Scientist: A tyrosine on our target, a DNA-binding protein from Bacillus, meets both helices of an 81-residue minibinder.

The target sequence is: MLHAVMQEQQYWKGQKQKFRKENKKLLISLEPHLYERLEELALYNESLDQIALELVTEGLDYIYMEDVPVQQSHAFQHFIEFELTPFQHKLLQQLAIKRGCSARKMAYTILRFMLKTK

The starting binder is: SEEGMSPEEREKQRQLNILFQQKRKSLEEGIVVLVQIARIEREPEAGTPEGQRELERLRAEDQRKKAEFMSIKSQIRALFQ

The two are predicted to dock like this:
Amino acid sequence: MLHAVMQEQQYWKGQKQKFRKENKKLLISLEPHLYERLEELALYNESLDQIALELVTEGLDYIYMEDVPVQQSHAFQHFIEFELTPFQHKLLQQLAIKRGCSARKMAYTILRFMLKTK
Amino acid sequence: SEEGMSPEEREKQRQLNILFQQKRKSLEEGIVVLVQIARIEREPEAGTPEGQRELERLRAEDQRKKAEFMSIKSQIRALFQ
């Protein structure tokens, strides 16, 4: 189970590197306590942006199977920048269309959900 | 992309990569169905008999896509047992 999730994340990292010029960047902010939880997950010099992306990527499975309420984000000083493959960006945009919100709000919603359930 | 894998491990990795691709395609197609449902539900025509028949068809398609997605996830899990 854990190995399958890790191998799927490696597959996505390879896609991100392969098509780096076409990647899209998306910026969100986090409340202090969620940012702290993200820092607690970061080990061995890992990028917080990359860990957040891995959480959102895993969270797409959950959001697809189960509706999670769209969460209102607040303007805080803690920022996360997602470097998304064109495929990941398109999925977030389509989910955002389904939910009637922005892609940023969708990414925030997924990340918040994963941080509170991990 | 680990070198030195046995032939069995290389075959398993090849099967996993195919399944990862299939899972992503299934997810993309399933989200399109959800978007179609949401668009109809927001329009005034949703209350018409034609709108309701299309929603019924799309909800059945959504159930089928979710079952497909879960089947692919099961196949991935089986390769790690």

How do they fit together?

Colleague: That tyrosine is Tyr64. The binder's first helix runs from target Gln7 past Tyr64 to Lys98, and its second covers target Asp61 and Met65. Every structure and binding effect here is computed, not measured.

Scientist: True or false: K23Y in the binder strengthens binding.

Colleague: False; predicted binding is much weaker. Lys23, on the first helix, forms salt bridges with target Glu8 and Asp61. Tyrosine reaches target Trp12 and hydrogen-bonds to Asp61, but probably cannot replace a positive charge between those acids, even with binder Arg77 now pairing with Glu8.

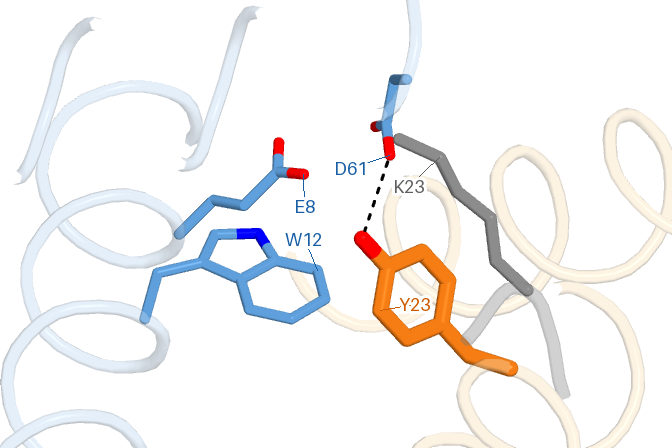
K23Y is shown with the old side chain gray, the new one orange, and target Glu8, Trp12 and Asp61 blue. Each close-up shows one of several predicted models, with close polar atoms joined by dashes; the text goes by what most predictions agree on, which may be fewer bonds.

Scientist: I'm thinking about M70E/R77D. Is it worth it?

Colleague: Probably not; binding is predicted to fall. On the second helix, Glu70 still rests against target Met65, and Asp77 only grazes target Ala4, while binder Lys73 loses its salt bridge to target Asp61. Added negative charge may suit this acidic region poorly.

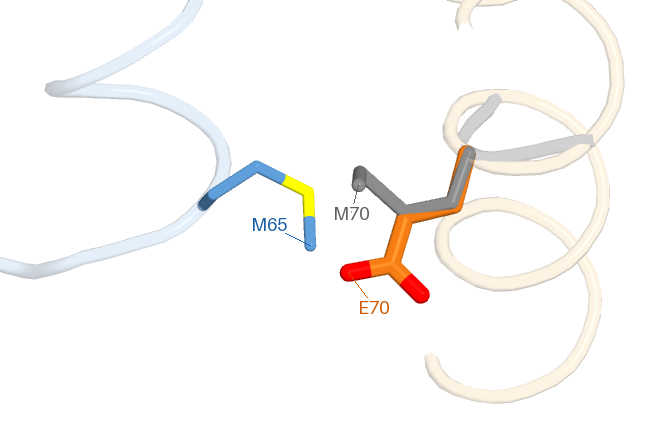
M70E is shown beside target Met65.

Scientist: Is L34F/R39H deleterious to binding?

Colleague: Yes, severely so in the prediction, which gives no reliable binding arrangement. Binder Leu34 lies against target Tyr64 and Lys98, whereas Arg39, further along the first helix, has no stable partner. Phenylalanine may crowd the leucine's space, though the substitutions cannot be judged separately.

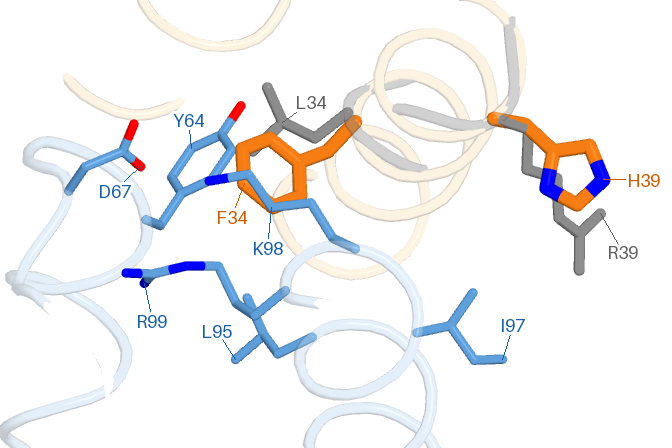
L34F/R39H is overlaid on the starting pose, near target Tyr64, Ile97 and Lys98.

Scientist: Is F69L/F80E favourable or unfavourable for binding?

Colleague: Unfavourable, as modelled. On the second helix, Leu69 keeps target Tyr64 and Met65 but loses Asp61, while Glu80 keeps target Ala4 but loses His3 and Gln7. Binder Arg42 also drops its hydrogen bond to target Lys98. The aromatic rings probably cover this surface better.

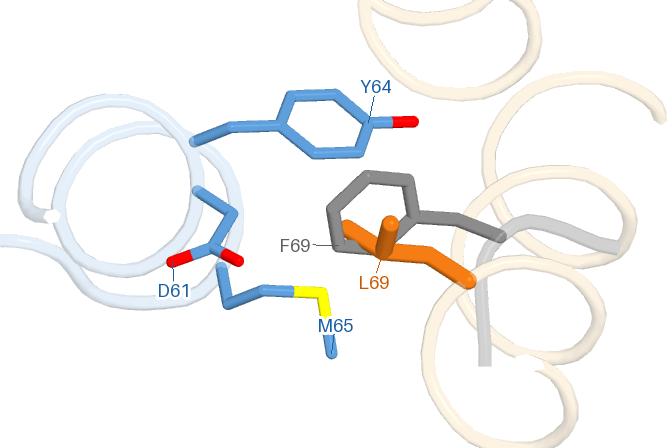
F69L is shown with target Asp61, Tyr64 and Met65.

Scientist: True or false: E28A strengthens binding.

Colleague: False; a large loss is predicted, and the binder's placement becomes uncertain. Glu28, midway along the first helix, leans on target Phe87 and Leu91. Even a charged side chain has carbons that can cover nonpolar surface, and alanine may be too short to do so.

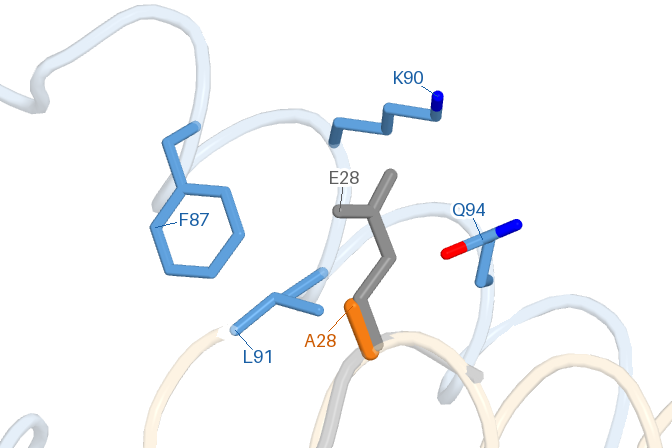
E28A is overlaid on the starting pose, near target Phe87, Lys90 and Leu91.

Scientist: Would Q13Y/L16Y be worth making?

Colleague: Probably not; binding is expected to fall sharply. Early in the first helix, Gln13 hydrogen-bonds to target Gln7, which binder Leu16 just brushes. Two bulky rings may not fit there, but there is no dependable complex to confirm that.

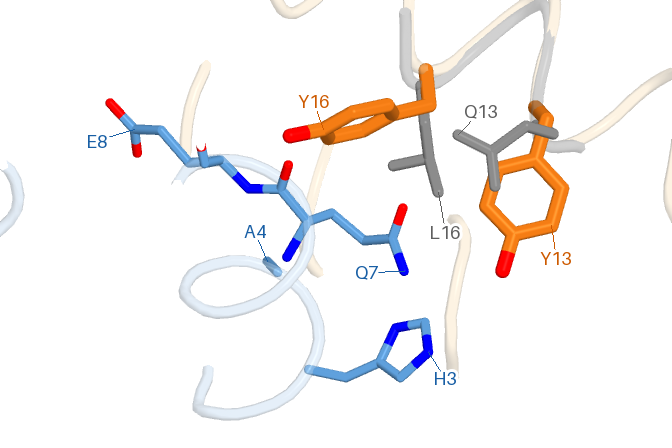
Q13Y/L16Y is shown with target His3, Ala4, Gln7 and Glu8.

Scientist: Does E28W/F80W harm binding?

Colleague: Yes, the predicted harm is large. Binder Glu28 sits against target Phe87 and Leu91, and binder Phe80 against target His3, Ala4 and Gln7. Tryptophan could be too big for either spot, although its contacts cannot be assigned reliably.

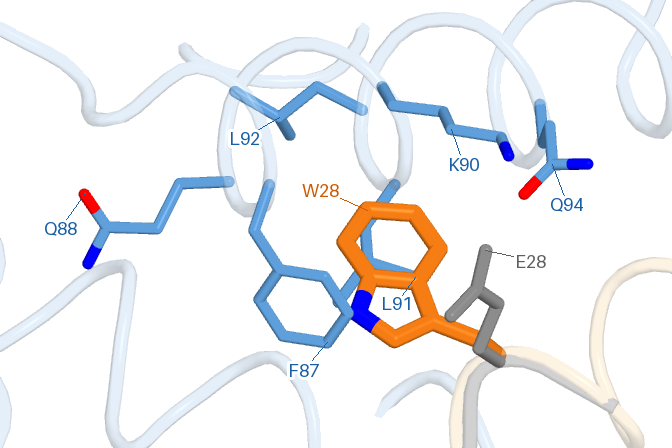
E28W is overlaid on the starting pose, near target Phe87, Leu91 and Gln94.

Scientist: Would you call Q13Y/K23A favourable or unfavourable?

Colleague: Strongly unfavourable in the calculation, with no trustworthy placement. The design removes the side chains that hydrogen-bond to target Gln7 and bridge target Glu8 and Asp61. That fits the earlier hint that binder Lys23 matters, but Q13Y may share the blame.

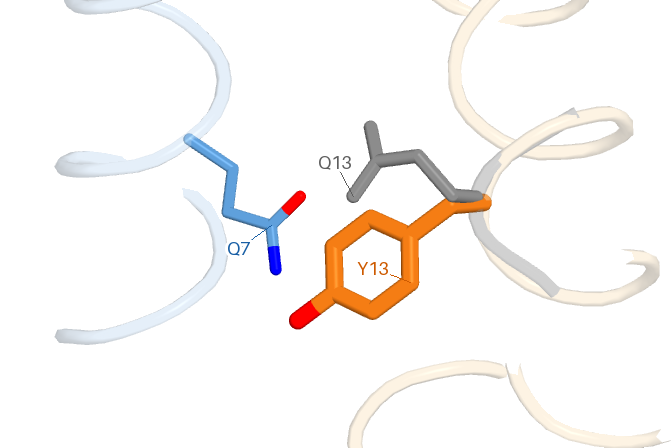
Q13Y is overlaid on the starting pose, beside target Gln7.

Scientist: True or false: Q21P/V32S strengthens binding.

Colleague: True, predicted binding improves, and this design becomes the current lead. On the first helix, Pro21 lies against target Tyr11 as glutamine does, and Ser32 skims target Gln94 as valine does. These contacts do not explain the gain, and proline usually strains a helix, so I would not generalise from it.

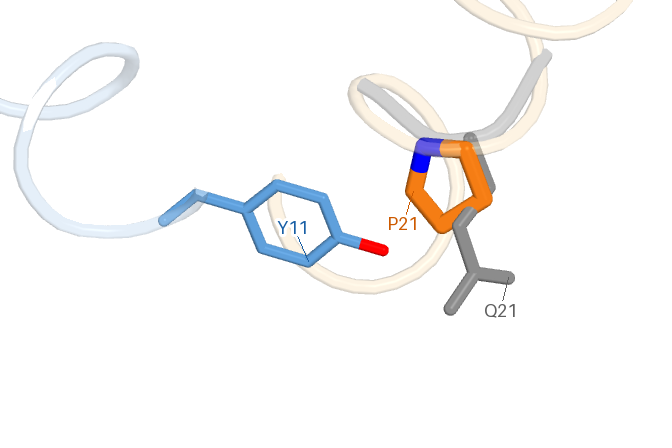
Q21P is shown beside target Tyr11.

Scientist: What about adding F20G/L27F to the current lead? Worth it?

Colleague: Probably not; a steep drop is predicted, with the docking unresolved. On the first helix, Phe20 covers target Gln7, Glu8 and Tyr11, and Leu27 nestles against target Tyr64 and Leu91. Glycine removes a ring and may loosen the helix, while phenylalanine may overfill the leucine's space.

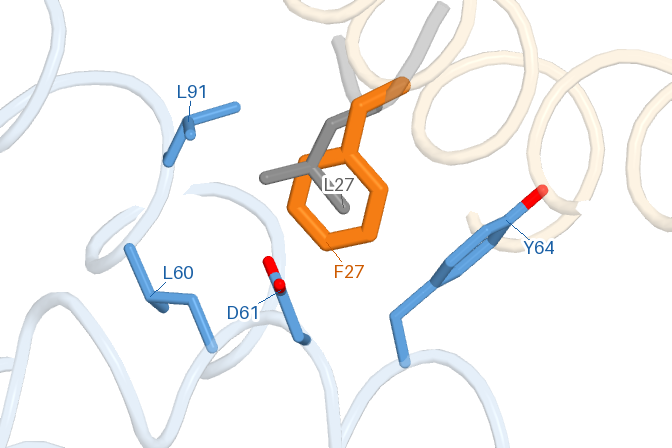
L27F is overlaid on the lead's pose, near target Leu60, Tyr64 and Leu91.

Scientist: Is G30L/I31R deleterious?

Colleague: Yes, it is predicted to be highly deleterious, and no clear binding mode emerges. Binder Gly30 lightly touches target Tyr64, and binder Ile31 fits among target Tyr64, Gln94 and Leu95. Extra bulk, or a charge in this largely nonpolar patch, could keep the helices apart.

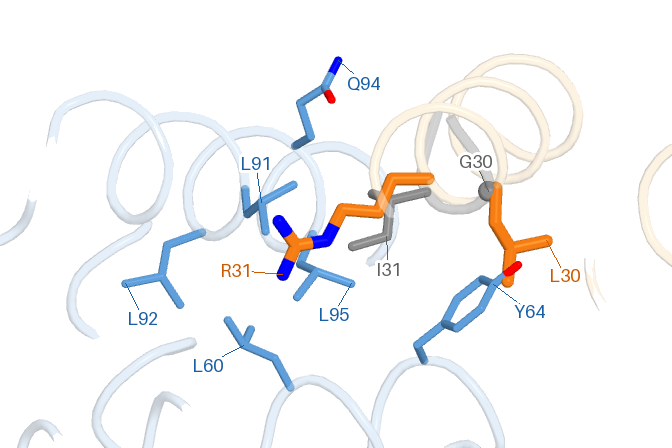
G30L/I31R is overlaid on the lead's pose, near target Tyr64, Gln94 and Leu95.

Scientist: Is E28A favourable or unfavourable when made in the current lead?

Colleague: Very unfavourable again, by prediction, and the placement is again uncertain. In this lead, binder Glu28 forms a salt bridge with target Lys90 besides touching Phe87 and Leu91. Alanine offers neither the charge nor the reach, which plausibly explains the loss.

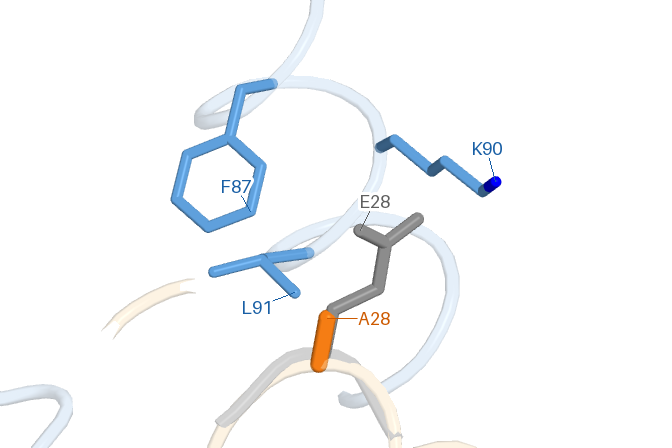
E28A is overlaid on the lead's pose, near target Phe87, Lys90 and Leu91.

Scientist: True or false: A38Q/F69V strengthens binding.

Colleague: False; modelled binding is far weaker. Binder Val69 loses the phenylalanine's hold on target Asp61, Tyr64 and Met65, and binder Gln38 only grazes target Lys98, where alanine sits snugly. Binder Leu27 also parts from target Tyr64 and Leu91, suggesting that the disturbance spreads through the centre of the interface.

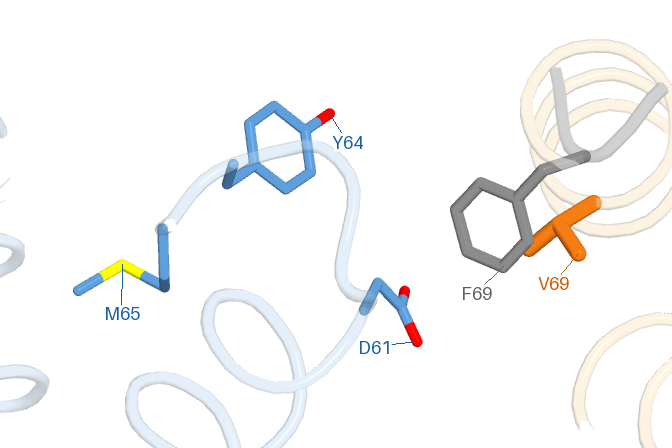
F69V is shown with target Asp61, Tyr64 and Met65.

Scientist: I'm considering R39Y/R42L. Is that worthwhile?

Colleague: Probably not; binding is predicted to decline. At the end of the first helix, Tyr39 makes fuller contact with target Ile97 than arginine does. However, Leu42 cannot reproduce Arg42's hydrogen bonds to the target backbone at Ile97 and Lys98, and binder Ala38 loses Lys98 too. The losses seem to outweigh the new packing.

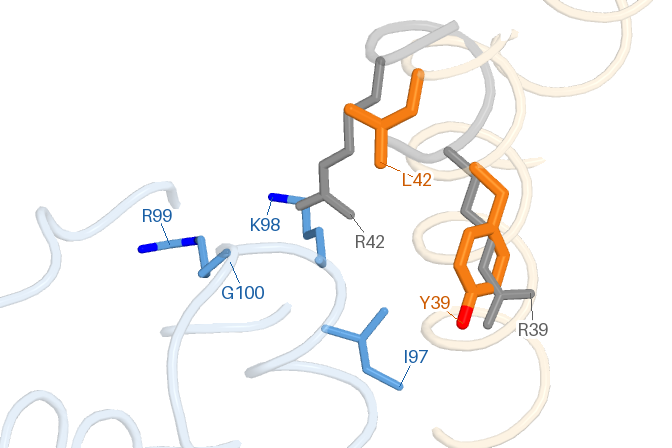
R39Y/R42L is shown with target Ile97, Lys98, Arg99 and Gly100.

Scientist: Is R24Q/E43S deleterious?

Colleague: No; it is predicted to be advantageous, and joins Q21P/V32S in the current lead. Gln24, on the first helix, retains arginine's contacts with target Trp12 and Phe87. Binder position 43, in a loop, has no lasting target contact before or after, so the contacts leave the gain unexplained.

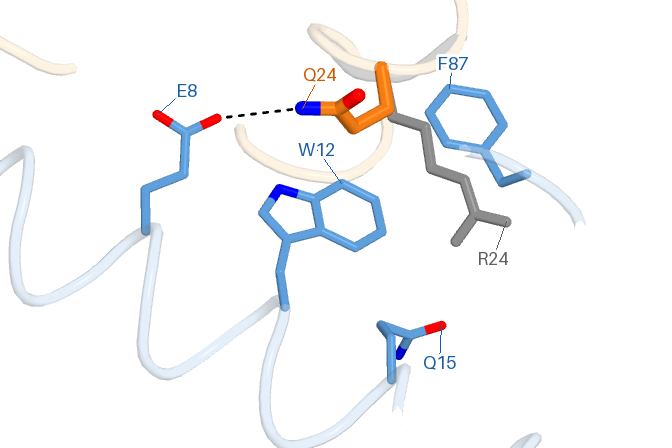
R24Q is shown with target Glu8, Trp12, Gln15 and Phe87.

Scientist: Tell me whether R42E/K73H is favourable or unfavourable.

Colleague: Unfavourable, as computed. Binder Arg42's hydrogen bonds to the target backbone disappear, as does binder Lys73's salt bridge with target Asp61, and neither replacement finds a steady partner. Long, positively charged donors appear to suit these positions, although their separate contributions are unknown.

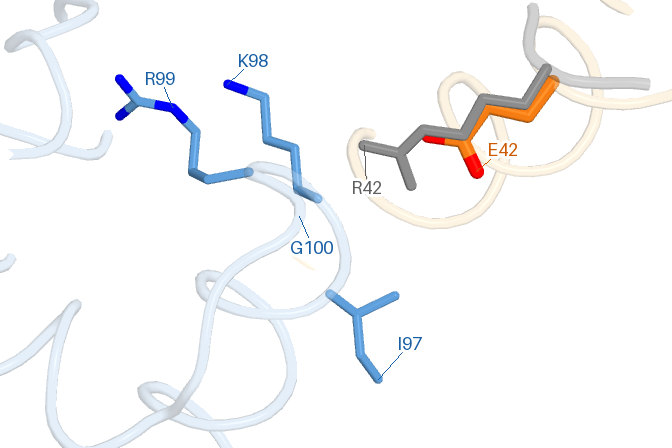
R42E is shown with target Ile97, Lys98, Arg99 and Gly100.

Scientist: True or false: L27D/E28P strengthens binding.

Colleague: False; expected binding is much weaker, with no convincing bound arrangement. Aspartate puts a charge where binder Leu27 meets target Tyr64 and Leu91. Proline removes binder Glu28's salt bridge with target Lys90 and might distort the helix. Either could be costly.

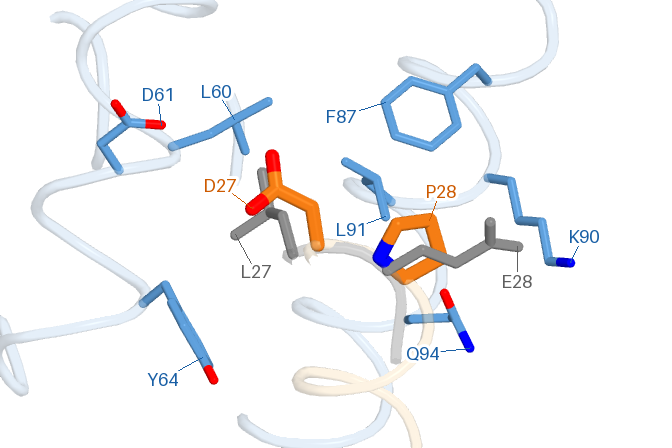
L27D/E28P is overlaid on the lead's pose, near target Tyr64, Phe87, Lys90 and Leu91.

Scientist: How about R39L? Is it worth it?

Colleague: Probably, yes. A gain in binding is predicted, and the current lead takes it on. Binder Leu39 only brushes target Ile97, just as arginine does, so the contacts offer no explanation. Removing a positive charge near target Lys98 and Arg99 might help.

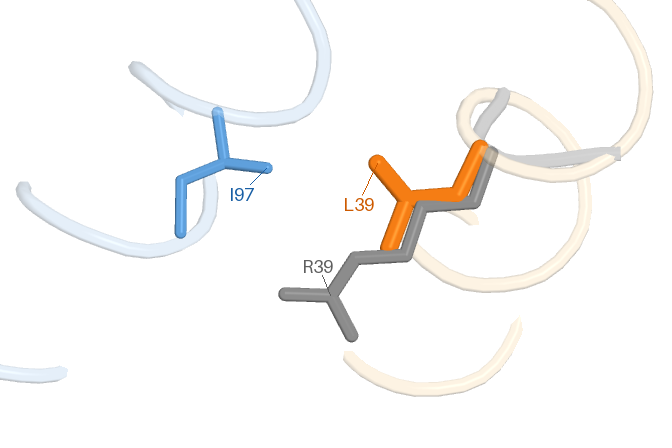
R39L is shown beside target Ile97.

Scientist: Which design ranks best overall?

Colleague: The one carrying Q21P/R24Q/V32S/R39L/E43S, which is predicted to bind far better than the start and has a confidently modelled interface.

Its sequence is: SEEGMSPEEREKQRQLNILFPQKQKSLEEGISVLVQIALIERSPEAGTPEGQRELERLRAEDQRKKAEFMSIKSQIRALFQ

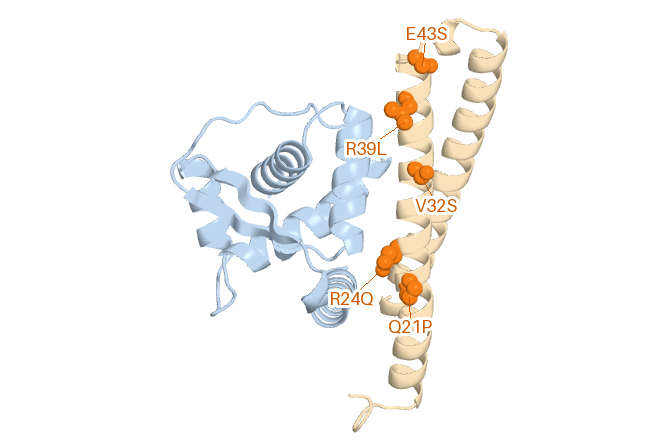
The whole final complex is shown with the target pale blue, the binder pale orange, and side chains that differ from the start as orange spheres.

Scientist: So what does this target want from a binder?

Colleague: The predictions favour a closely fitted nonpolar centre, with binder Leu27, Ile31, Leu34 and Phe69 around target Tyr64. The aromatic binder residues Phe20 and Phe80 extend that cover over the target's first helix.

Around it they favour complementary polar groups: binder Lys23 and Lys73 facing the target's acidic Glu8 and Asp61 patch, and binder Arg42 donating hydrogen bonds to the target backbone at Ile97 and Lys98. Binder Glu28 lies across target Phe87 and Leu91 and pairs with Lys90. The case is clearest for Lys23 and Glu28, where single substitutions isolate the effect.

They also favour leucine over arginine at binder position 39, while Q21P/V32S and R24Q/E43S earn credit only as pairs. All of these preserve the central contacts. The predictions argue against adding bulk or charge to the nonpolar centre, shrinking the interface phenylalanines, putting acids on the second helix's binding face, and removing the charged anchors.